# Fitting a nanobody to a ferredoxin domain protein

The target, a (2Fe-2S) ferredoxin domain-containing protein from the Terrabacteria group: MRGKGRVLVCAGAGCISSGCQRLAEALRQRIEEAGLDGQFDVVETGCVGSCDLGPVVVVESDGTFYARVKPEDAPDIVTRHLVWGRPVERLLHTPEAGGKSATA

The starting binder, a 117-residue nanobody: QVQLQESGGGLVEAGGSLRLSCLGSGLTLSDRNSGWFRQAPGKEREFVASIDSEDGSTNYADSVKGRFTISRDNAKNTVYLQMSSLKPEDTAVYYCAGDGEYLTVVWGQGTQVTVSS

Computed backbone of the complex, before any changes:
């Protein structure tokens, strides 16, 4: 692990699940396919946020925070963000009036 | 079949210039993010420059800003990297990359650029 940027994957508040493992695996596979395995390392971590944000992905190199990420989002994250530097806007955590988990 | 083919690499003296070309086959580069990466021996592949699929805006690594220029010729389906004021530390294999199907990334085979002092 030499100078790699970390991509942190966590399951949300207090929960480690197979969904986080699958997301981390999807990210690692896409990073390898994109030729970025020398630049990025996927690290599975504990909870980093509120219960309704998980799974969370944090790209440490630029501080981007993605919420409610699914394994199916890995291609967008790797290709658009990690390869081309353009955050995936639909996944960005928007810190609005925090704590509101409105079900409309 | 989707392919990217680089050309234009070679040996050049420090301070010199070189233009790399990347020809797309089976994908339209004007509709897709595309750009250049490089990898020196024993180092990880690093980003050099990109051109955005939506608005055509360009991005550069800090180490090459002001010296390198990426451009695109849509009629030829080709992306270029104009390199100027080359330094020995620019020595690397340069790879063209572009968005492929299903959010994959297509890589070229690479072209060697060697900058001698």
């Amino acid at each position: 692990m030499r100078g790699k940027g970390r991509v942190l994957v966590c399951a949300g508040a207090g929960c480690i699940s197979s969904g986080c493992q699958r997301l981390a695996e999807a990210l690692r596979q896409r990073i390898e396919e994109a030729g970025l395995d020398g630049q990025f390392d996927v690290v599975e971590t504990g909870c980093v946020g509120s219960c309704d944000l998980g799974p969370v992905v944090v790209v440490e190199s630029d501080g981007t925070f993605y919420a409610r990420v699914k394994p199916e989002d890995a291609p967008d994250i790797v290709t658009r963000h990690l390869v081309w530097g353009r955050p995936v806007e639909r996944l960005l955590h928007t810190p609005e009036a925090g704590g509101k988990s409105a079900t409309a | 079949q989707v392919q990217l083919q680089e050309s234009g690499g070679g040996l050049v003296e420090a301070g010199g210039s070189l233009r790399l070309s990347c020809l797309g086959s089976g994908l339209t580069l004007s509709d897709r993010n595309s750009g250049w990466f490089r990898q020196a021996p024993g180092k990880e592949r690093e980003f050099v420059a990109s051109i955005d699929s939506e608005d055509g805006s360009t991005n550069y690594a800090d180490s090459v800003k002001g010296r390198f220029t990426i451009s695109r010729d849509n009629a030829k389906n080709t992306v270029y990297l104009q390199m100027s004021s080359l330094k020995p530390e620019d020595t690397a294999v340069y790879y063209c990359a572009g968005d492929g199907e299903y959010l994959t990334v297509v890589w070229g085979q690479g072209t060697q650029v060697t900058v001698s002092s």

The site comprised the target's helical residues R30, A34, P75, D76, T79, R80, V83 and W84, with loop residues G38, Q39 and R86. The nanobody met it with its three binding loops (CDRs) and part of its framework. All structures and binding effects here were computed, and however reasonable they seem, none was measured.

Numbering runs sequentially along each chain, without an antibody scheme, and residues belong to the binder unless marked as the target's. Each design was built from the best one so far, the incumbent, and compared with it.

## The surface around target W84

Computed against the starting design, D99S was strongly negative for binding. D99 in CDR3 had rested against target W84 and hydrogen-bonded to it, whereas the variant could not be placed reliably on the target. Serine is shorter and uncharged, and probably could not stand in for the carboxylate.

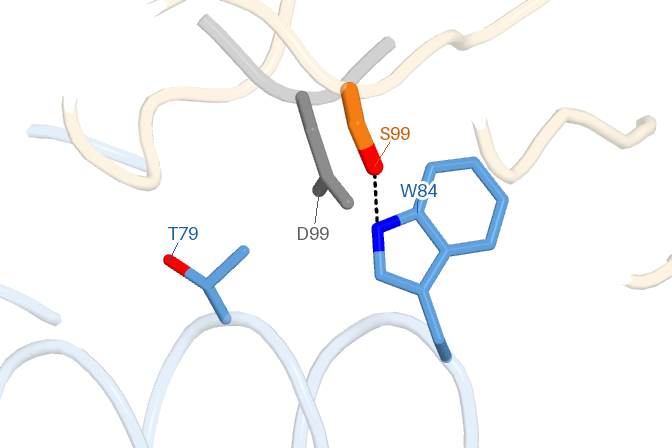
D99S beside target T79 and W84, with the old side chain gray, the new one orange and target residues blue. Only one of the repeated predictions is pictured each time, with dashes for its possible hydrogen bonds; the text counts only contacts that most of the models share.

The predicted effect of N33H/V105F on binding was severely detrimental. N33 had lain against target W84, and V105 against target A34, T79 and V83. No dependable complex emerged. Either new ring may have crowded the interface, but the pair did not reveal which.

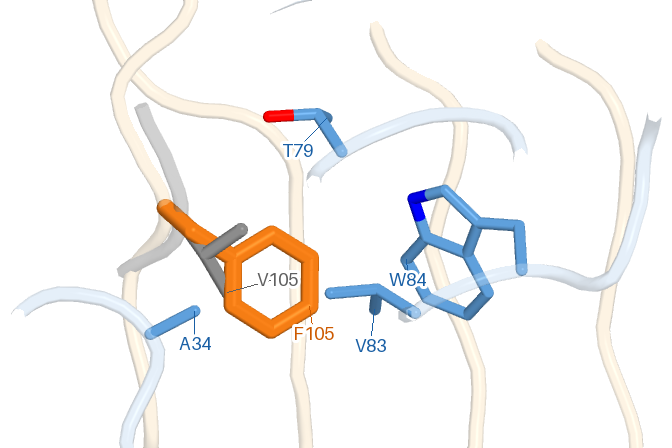
V105F among target A34, T79, V83 and W84.

In terms of modelled binding, D99W/V105I was a long step backward. The design gave up the carboxylate that bonded to target W84, enlarged the valine beside target V83, and had no convincing placement. Since D99S had fared badly alone, position 99 was the likelier cause.

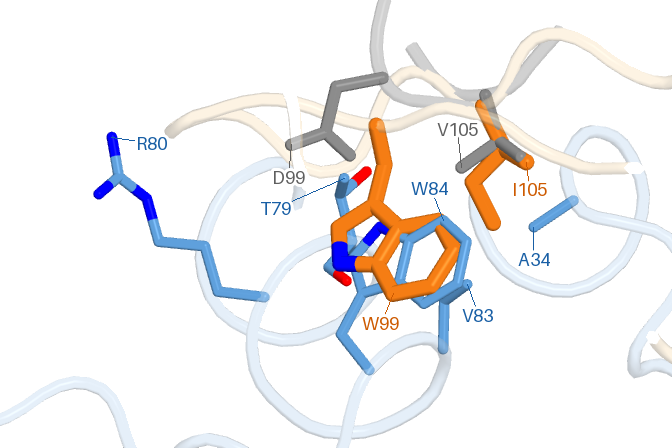
D99W/V105I laid onto the incumbent's pose, with target A34, T79, R80, V83 and W84.

For G35A, the computed verdict was a heavy loss. G35 in CDR1 had only grazed target W84, yet adding a methyl group left the binding arrangement uncertain. Glycine may have mattered for the space it left beside the tryptophan, or for the backbone shapes it permits.

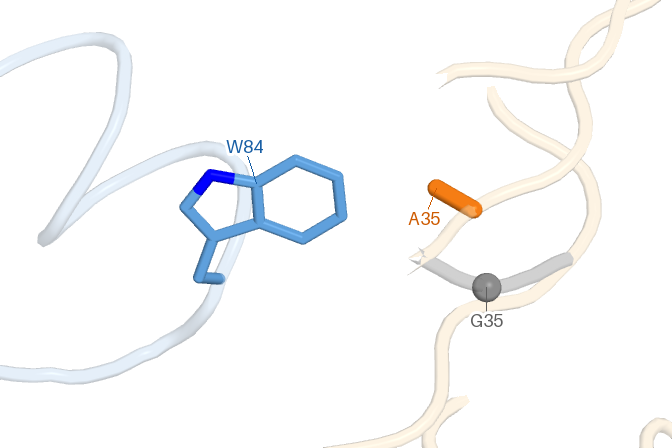
G35A next to target W84.

Introducing G35F/A97P gave much looser predicted binding. Both original residues had been near target W84, with A97 pressed against it, and the variant found no clear fit. Phenylalanine plausibly overfilled the space at 35, while proline, which lacks a backbone amide hydrogen, may have disturbed the base of CDR3.

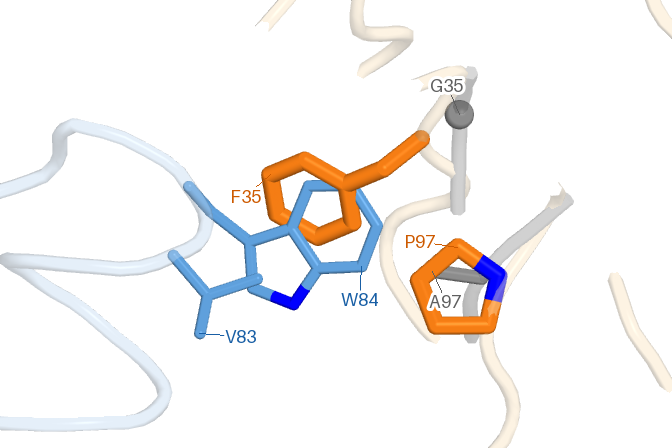
G35F/A97P superimposed on the incumbent's pose, with target V83 and W84.

Compared with the incumbent, G35D/D52I was computed to be sharply negative. It removed the charge with which D52 had formed a salt bridge to target R86, and put a charge beside target W84, where burial could be costly. No trustworthy structure was available to separate these effects.

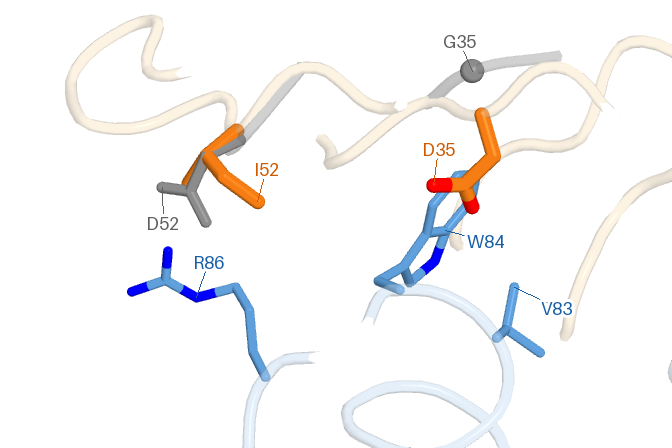
G35D/D52I laid onto the incumbent's pose, with target V83, W84 and R86.

## CDR3 along the target helices

The effect of E101Y/Y102E on predicted binding was favorable, and this design became the incumbent. Position 101 had no lasting target contact before or after. Y102 had merely brushed target R30 and P75, whereas E102 made a backbone hydrogen bond with target R30. Moving the negative charge along the loop may have suited that arginine's surroundings, although neither substitution was tested alone.

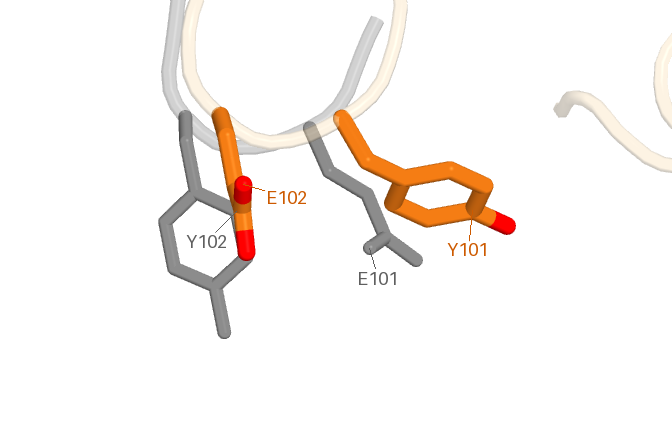
E101Y/Y102E, with no target residue near enough to be drawn.

As a predicted binder, D99F/L103D fell far behind the new incumbent. D99 had bonded to target W84, while L103 had made backbone hydrogen bonds with target R30 and T79 and leaned on target P75 and D76. The variant's position was unresolved. Losing D99 might have sufficed, and an aspartate near target D76 could have added repulsion.

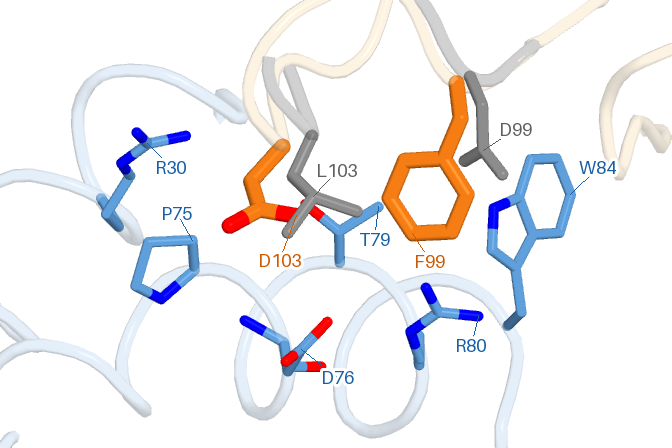
D99F/L103D overlaid on the incumbent's pose, with target R30, P75, D76, T79, R80 and W84.

The prediction for D99M/T104W was a large loss. T104 had made only glancing contact with target R30 and T79, and no credible complex showed what tryptophan did there. Methionine could not reproduce the carboxylate's hydrogen bond to target W84, an explanation consistent with every replacement of D99.

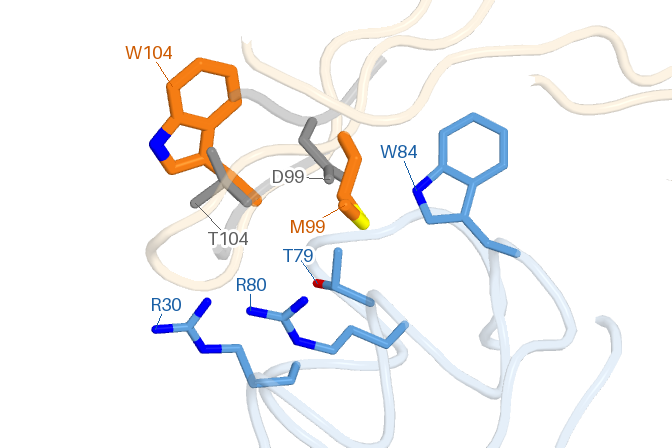
D99M/T104W laid onto the incumbent's pose, with target R30, T79, R80 and W84.

## The loops facing target V83, W84 and R86

With S34L introduced, modelled binding held steady, and the incumbent was retained. Serine and leucine both only skimmed target W84, so the added hydrophobic bulk apparently found nothing more to cover.

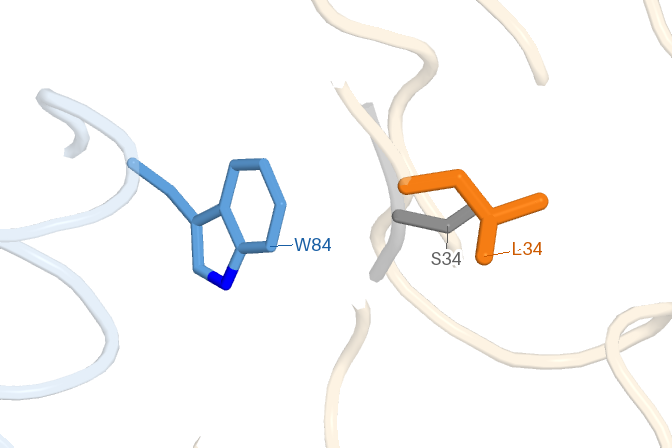
S34L near target W84.

Computed against the incumbent, N33L was positive for binding and was carried forward. Asparagine had contacted target W84 alone, but leucine also reached target R86. In the framework, F47 gained contact with target W84, and W107 with target V83. Leucine resembles asparagine in shape but is nonpolar, which probably suited both the indole ring and the hydrocarbon stem of the arginine.

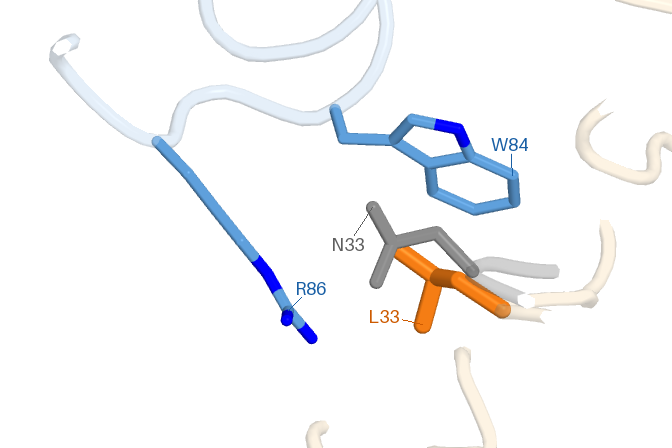
N33L with target W84 and R86.

The modelled effect of L33F/T104S was detrimental. F33 kept leucine's partners and added target R80, while S104 lost a faint contact with target T79. Elsewhere, R32 came close to the like-charged target R80, the D52 salt bridge to target R86 disappeared, and both newly gained framework contacts were lost. The larger ring may have shifted the binder, buying one local contact at a wider cost, though T104S could have contributed.

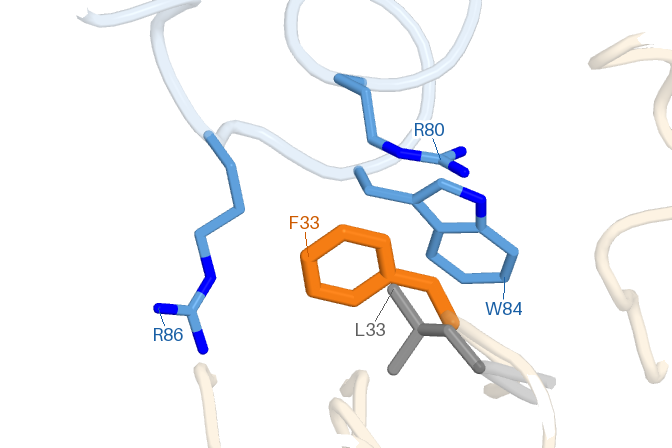
L33F with target R80, W84 and R86.

In terms of expected binding, E102W/V105Y was a major step backward. E102 had made the backbone bond with target R30, and V105 had sat against target T79 and V83. The variant settled into no reliable arrangement. Like the design containing V105F, it suggested that an aromatic ring fitted poorly against this helix, although neither design isolated position 105.

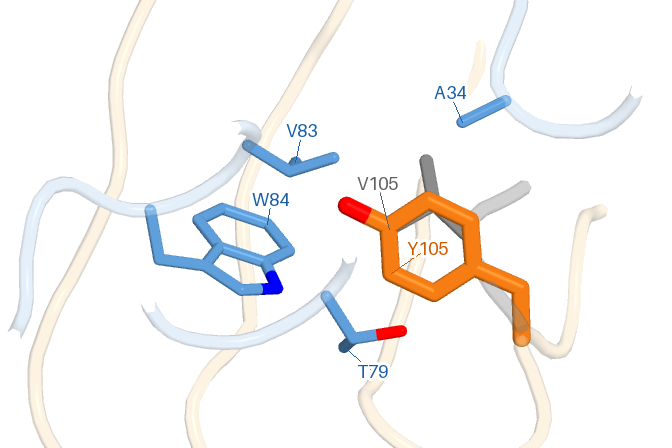
V105Y among target A34, T79, V83 and W84.

For D52E/A97I, the computed verdict was a gain, and both substitutions joined the incumbent. E52 preserved the salt bridge to target R86, and I97 stayed against target W84. V105 regained contact with target A34, while W107 lost contact with target V83. Isoleucine may have filled the space beside the indole more fully, or the longer glutamate may have reached its partner more comfortably. The credit belonged to the pair.

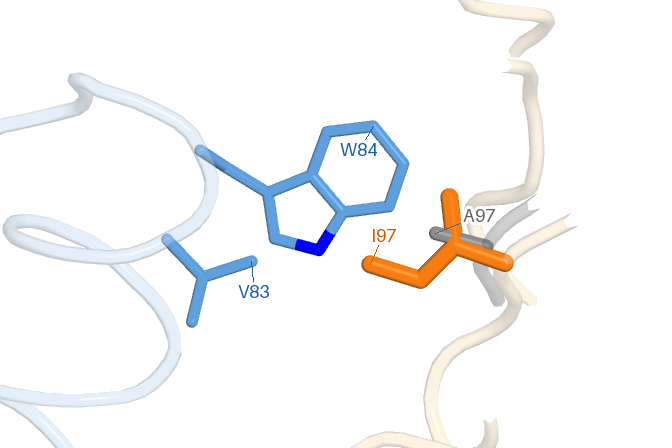
A97I beside target V83 and W84.

Introducing L33V made predicted binding much looser. Valine still met target W84 but no longer reached target R86. Although V105 picked up target T79, D99 lost a salt bridge to target R80 that the incumbent had by then acquired. Hydrophobicity alone thus seemed insufficient at 33: valine is shorter than leucine and branches nearer the backbone.

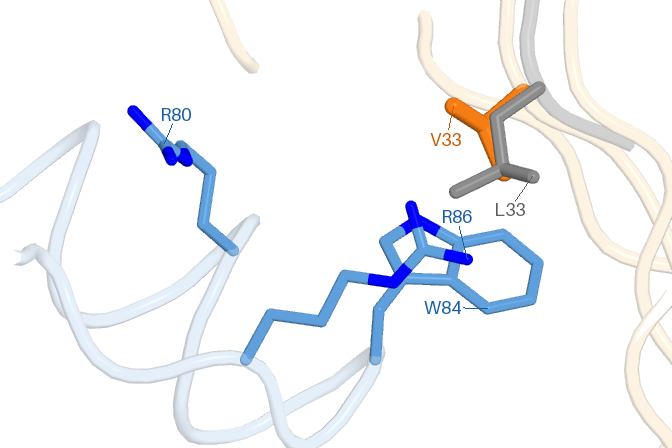
L33V with target R80, W84 and R86.

## CDR1 and the CDR3 edge near target P75

Against the incumbent, S34R/L103M was computed to be strongly negative. S34 had scarcely met target W84, while L103 had contacted target P75 and made backbone bonds with target R30 and T79. The variant could not be positioned with any certainty, and the old contacts did not explain so large a loss.

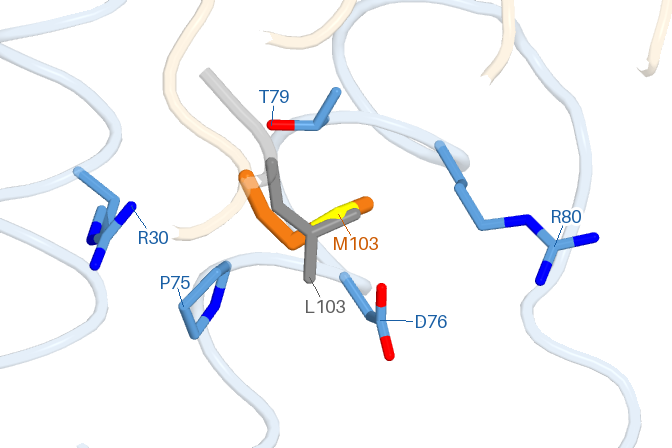
L103M with target R30, P75, D76, T79 and R80.

The predicted effect of L33K/S34Y was highly detrimental. K33 remained against target W84 but brought a positive charge close to target R86, and the salt bridge between D99 and target R80 was lost. Y34, like serine, hardly engaged target W84. Repulsion at 33 was the more evident explanation, though the tyrosine could not be excluded.

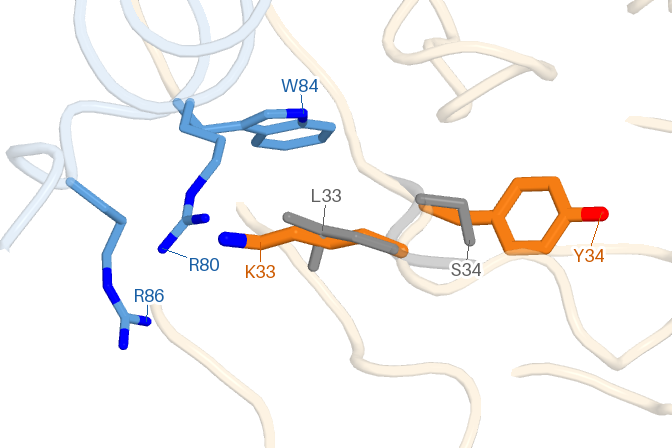
L33K/S34Y with target R80, W84 and R86.

In modelled binding, S34G/G35Y ended far behind the incumbent. Both original residues had touched target W84 only lightly, and the variant gave no well-defined complex. Glycine at 34 may have loosened the backbone, but tyrosine at 35 was the stronger suspect, since even alanine had been poorly tolerated there.

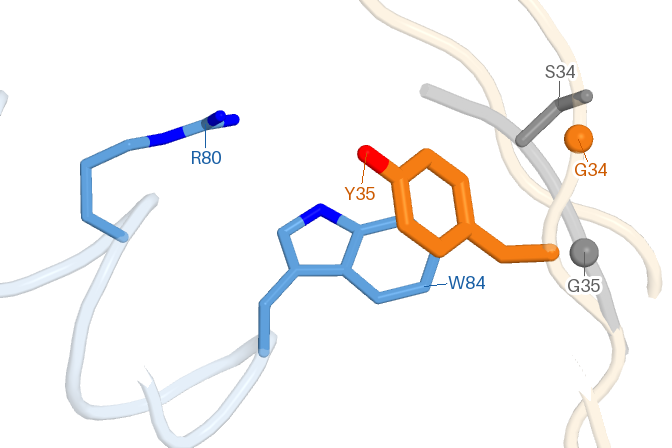
S34G/G35Y laid onto the incumbent's pose, with target R80 and W84.

For L103S, the predicted verdict was neutral, and the incumbent stayed. Serine kept the backbone hydrogen bonds with target R30 and T79 and the contact with target P75. It added a hydrogen bond to target D76, and V105 gained contact with target T79. These additions may have offset the loss of leucine's nonpolar surface.

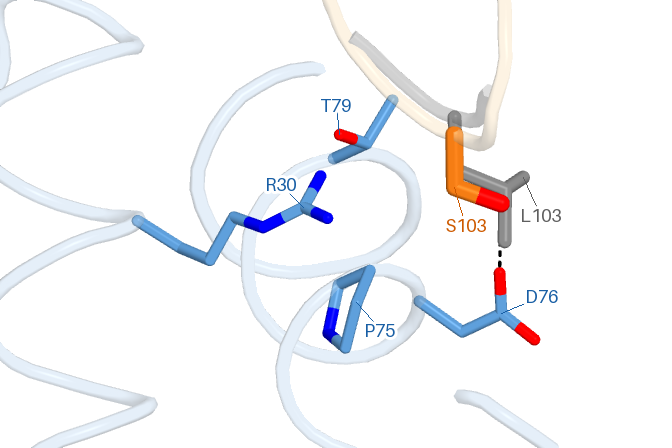
L103S with target R30, P75, D76 and T79.

## The interface as a whole

The best design overall carried N33L/D52E/A97I/E101Y/Y102E: QVQLQESGGGLVEAGGSLRLSCLGSGLTLSDRLSGWFRQAPGKEREFVASIESEDGSTNYADSVKGRFTISRDNAKNTVYLQMSSLKPEDTAVYYCIGDGYELTVVWGQGTQVTVSS

It was predicted to bind far better than the starting design, with moderate confidence in the modelled interface.

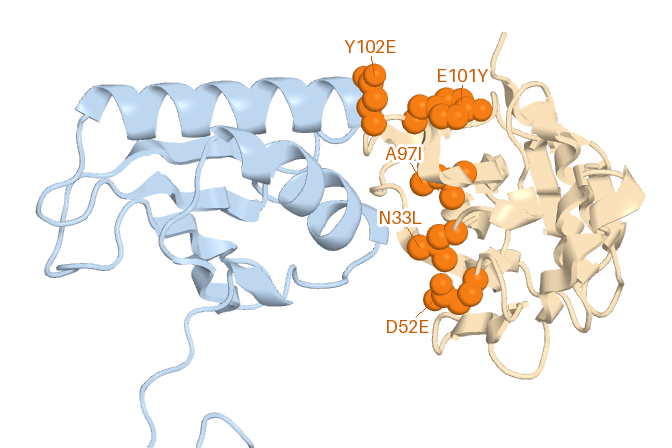
The final complex, with the target pale blue, the binder pale orange and side chains that differ from the start as orange spheres.

The predictions favored a binder that surrounded target W84 with a mostly nonpolar lining, formed by L33, F37, F47, S50 and I97. They favored keeping glycine at 35 and aspartate at 99, which bonded to target W84 and paired with target R80. Leucine was the best residue tried at 33, spanning target W84 and R86, and an acidic residue at 52 complemented that arginine.

Along the helices, the favored design had a compact valine at 105 against target A34 and V83, and W107 bonded to the backbone of target A34. It carried Y101 and E102 together, with backbone hydrogen bonds linking positions 102 and 103 to target R30, and 103 to target T79. Leucine and serine served about equally at 103.

The clearest things to avoid were a side chain at 35, replacement of D99, and shortening L33 to valine. On the weaker evidence of paired substitutions, the predictions also disfavored a ring or positive charge at 33 and an aromatic residue at 105.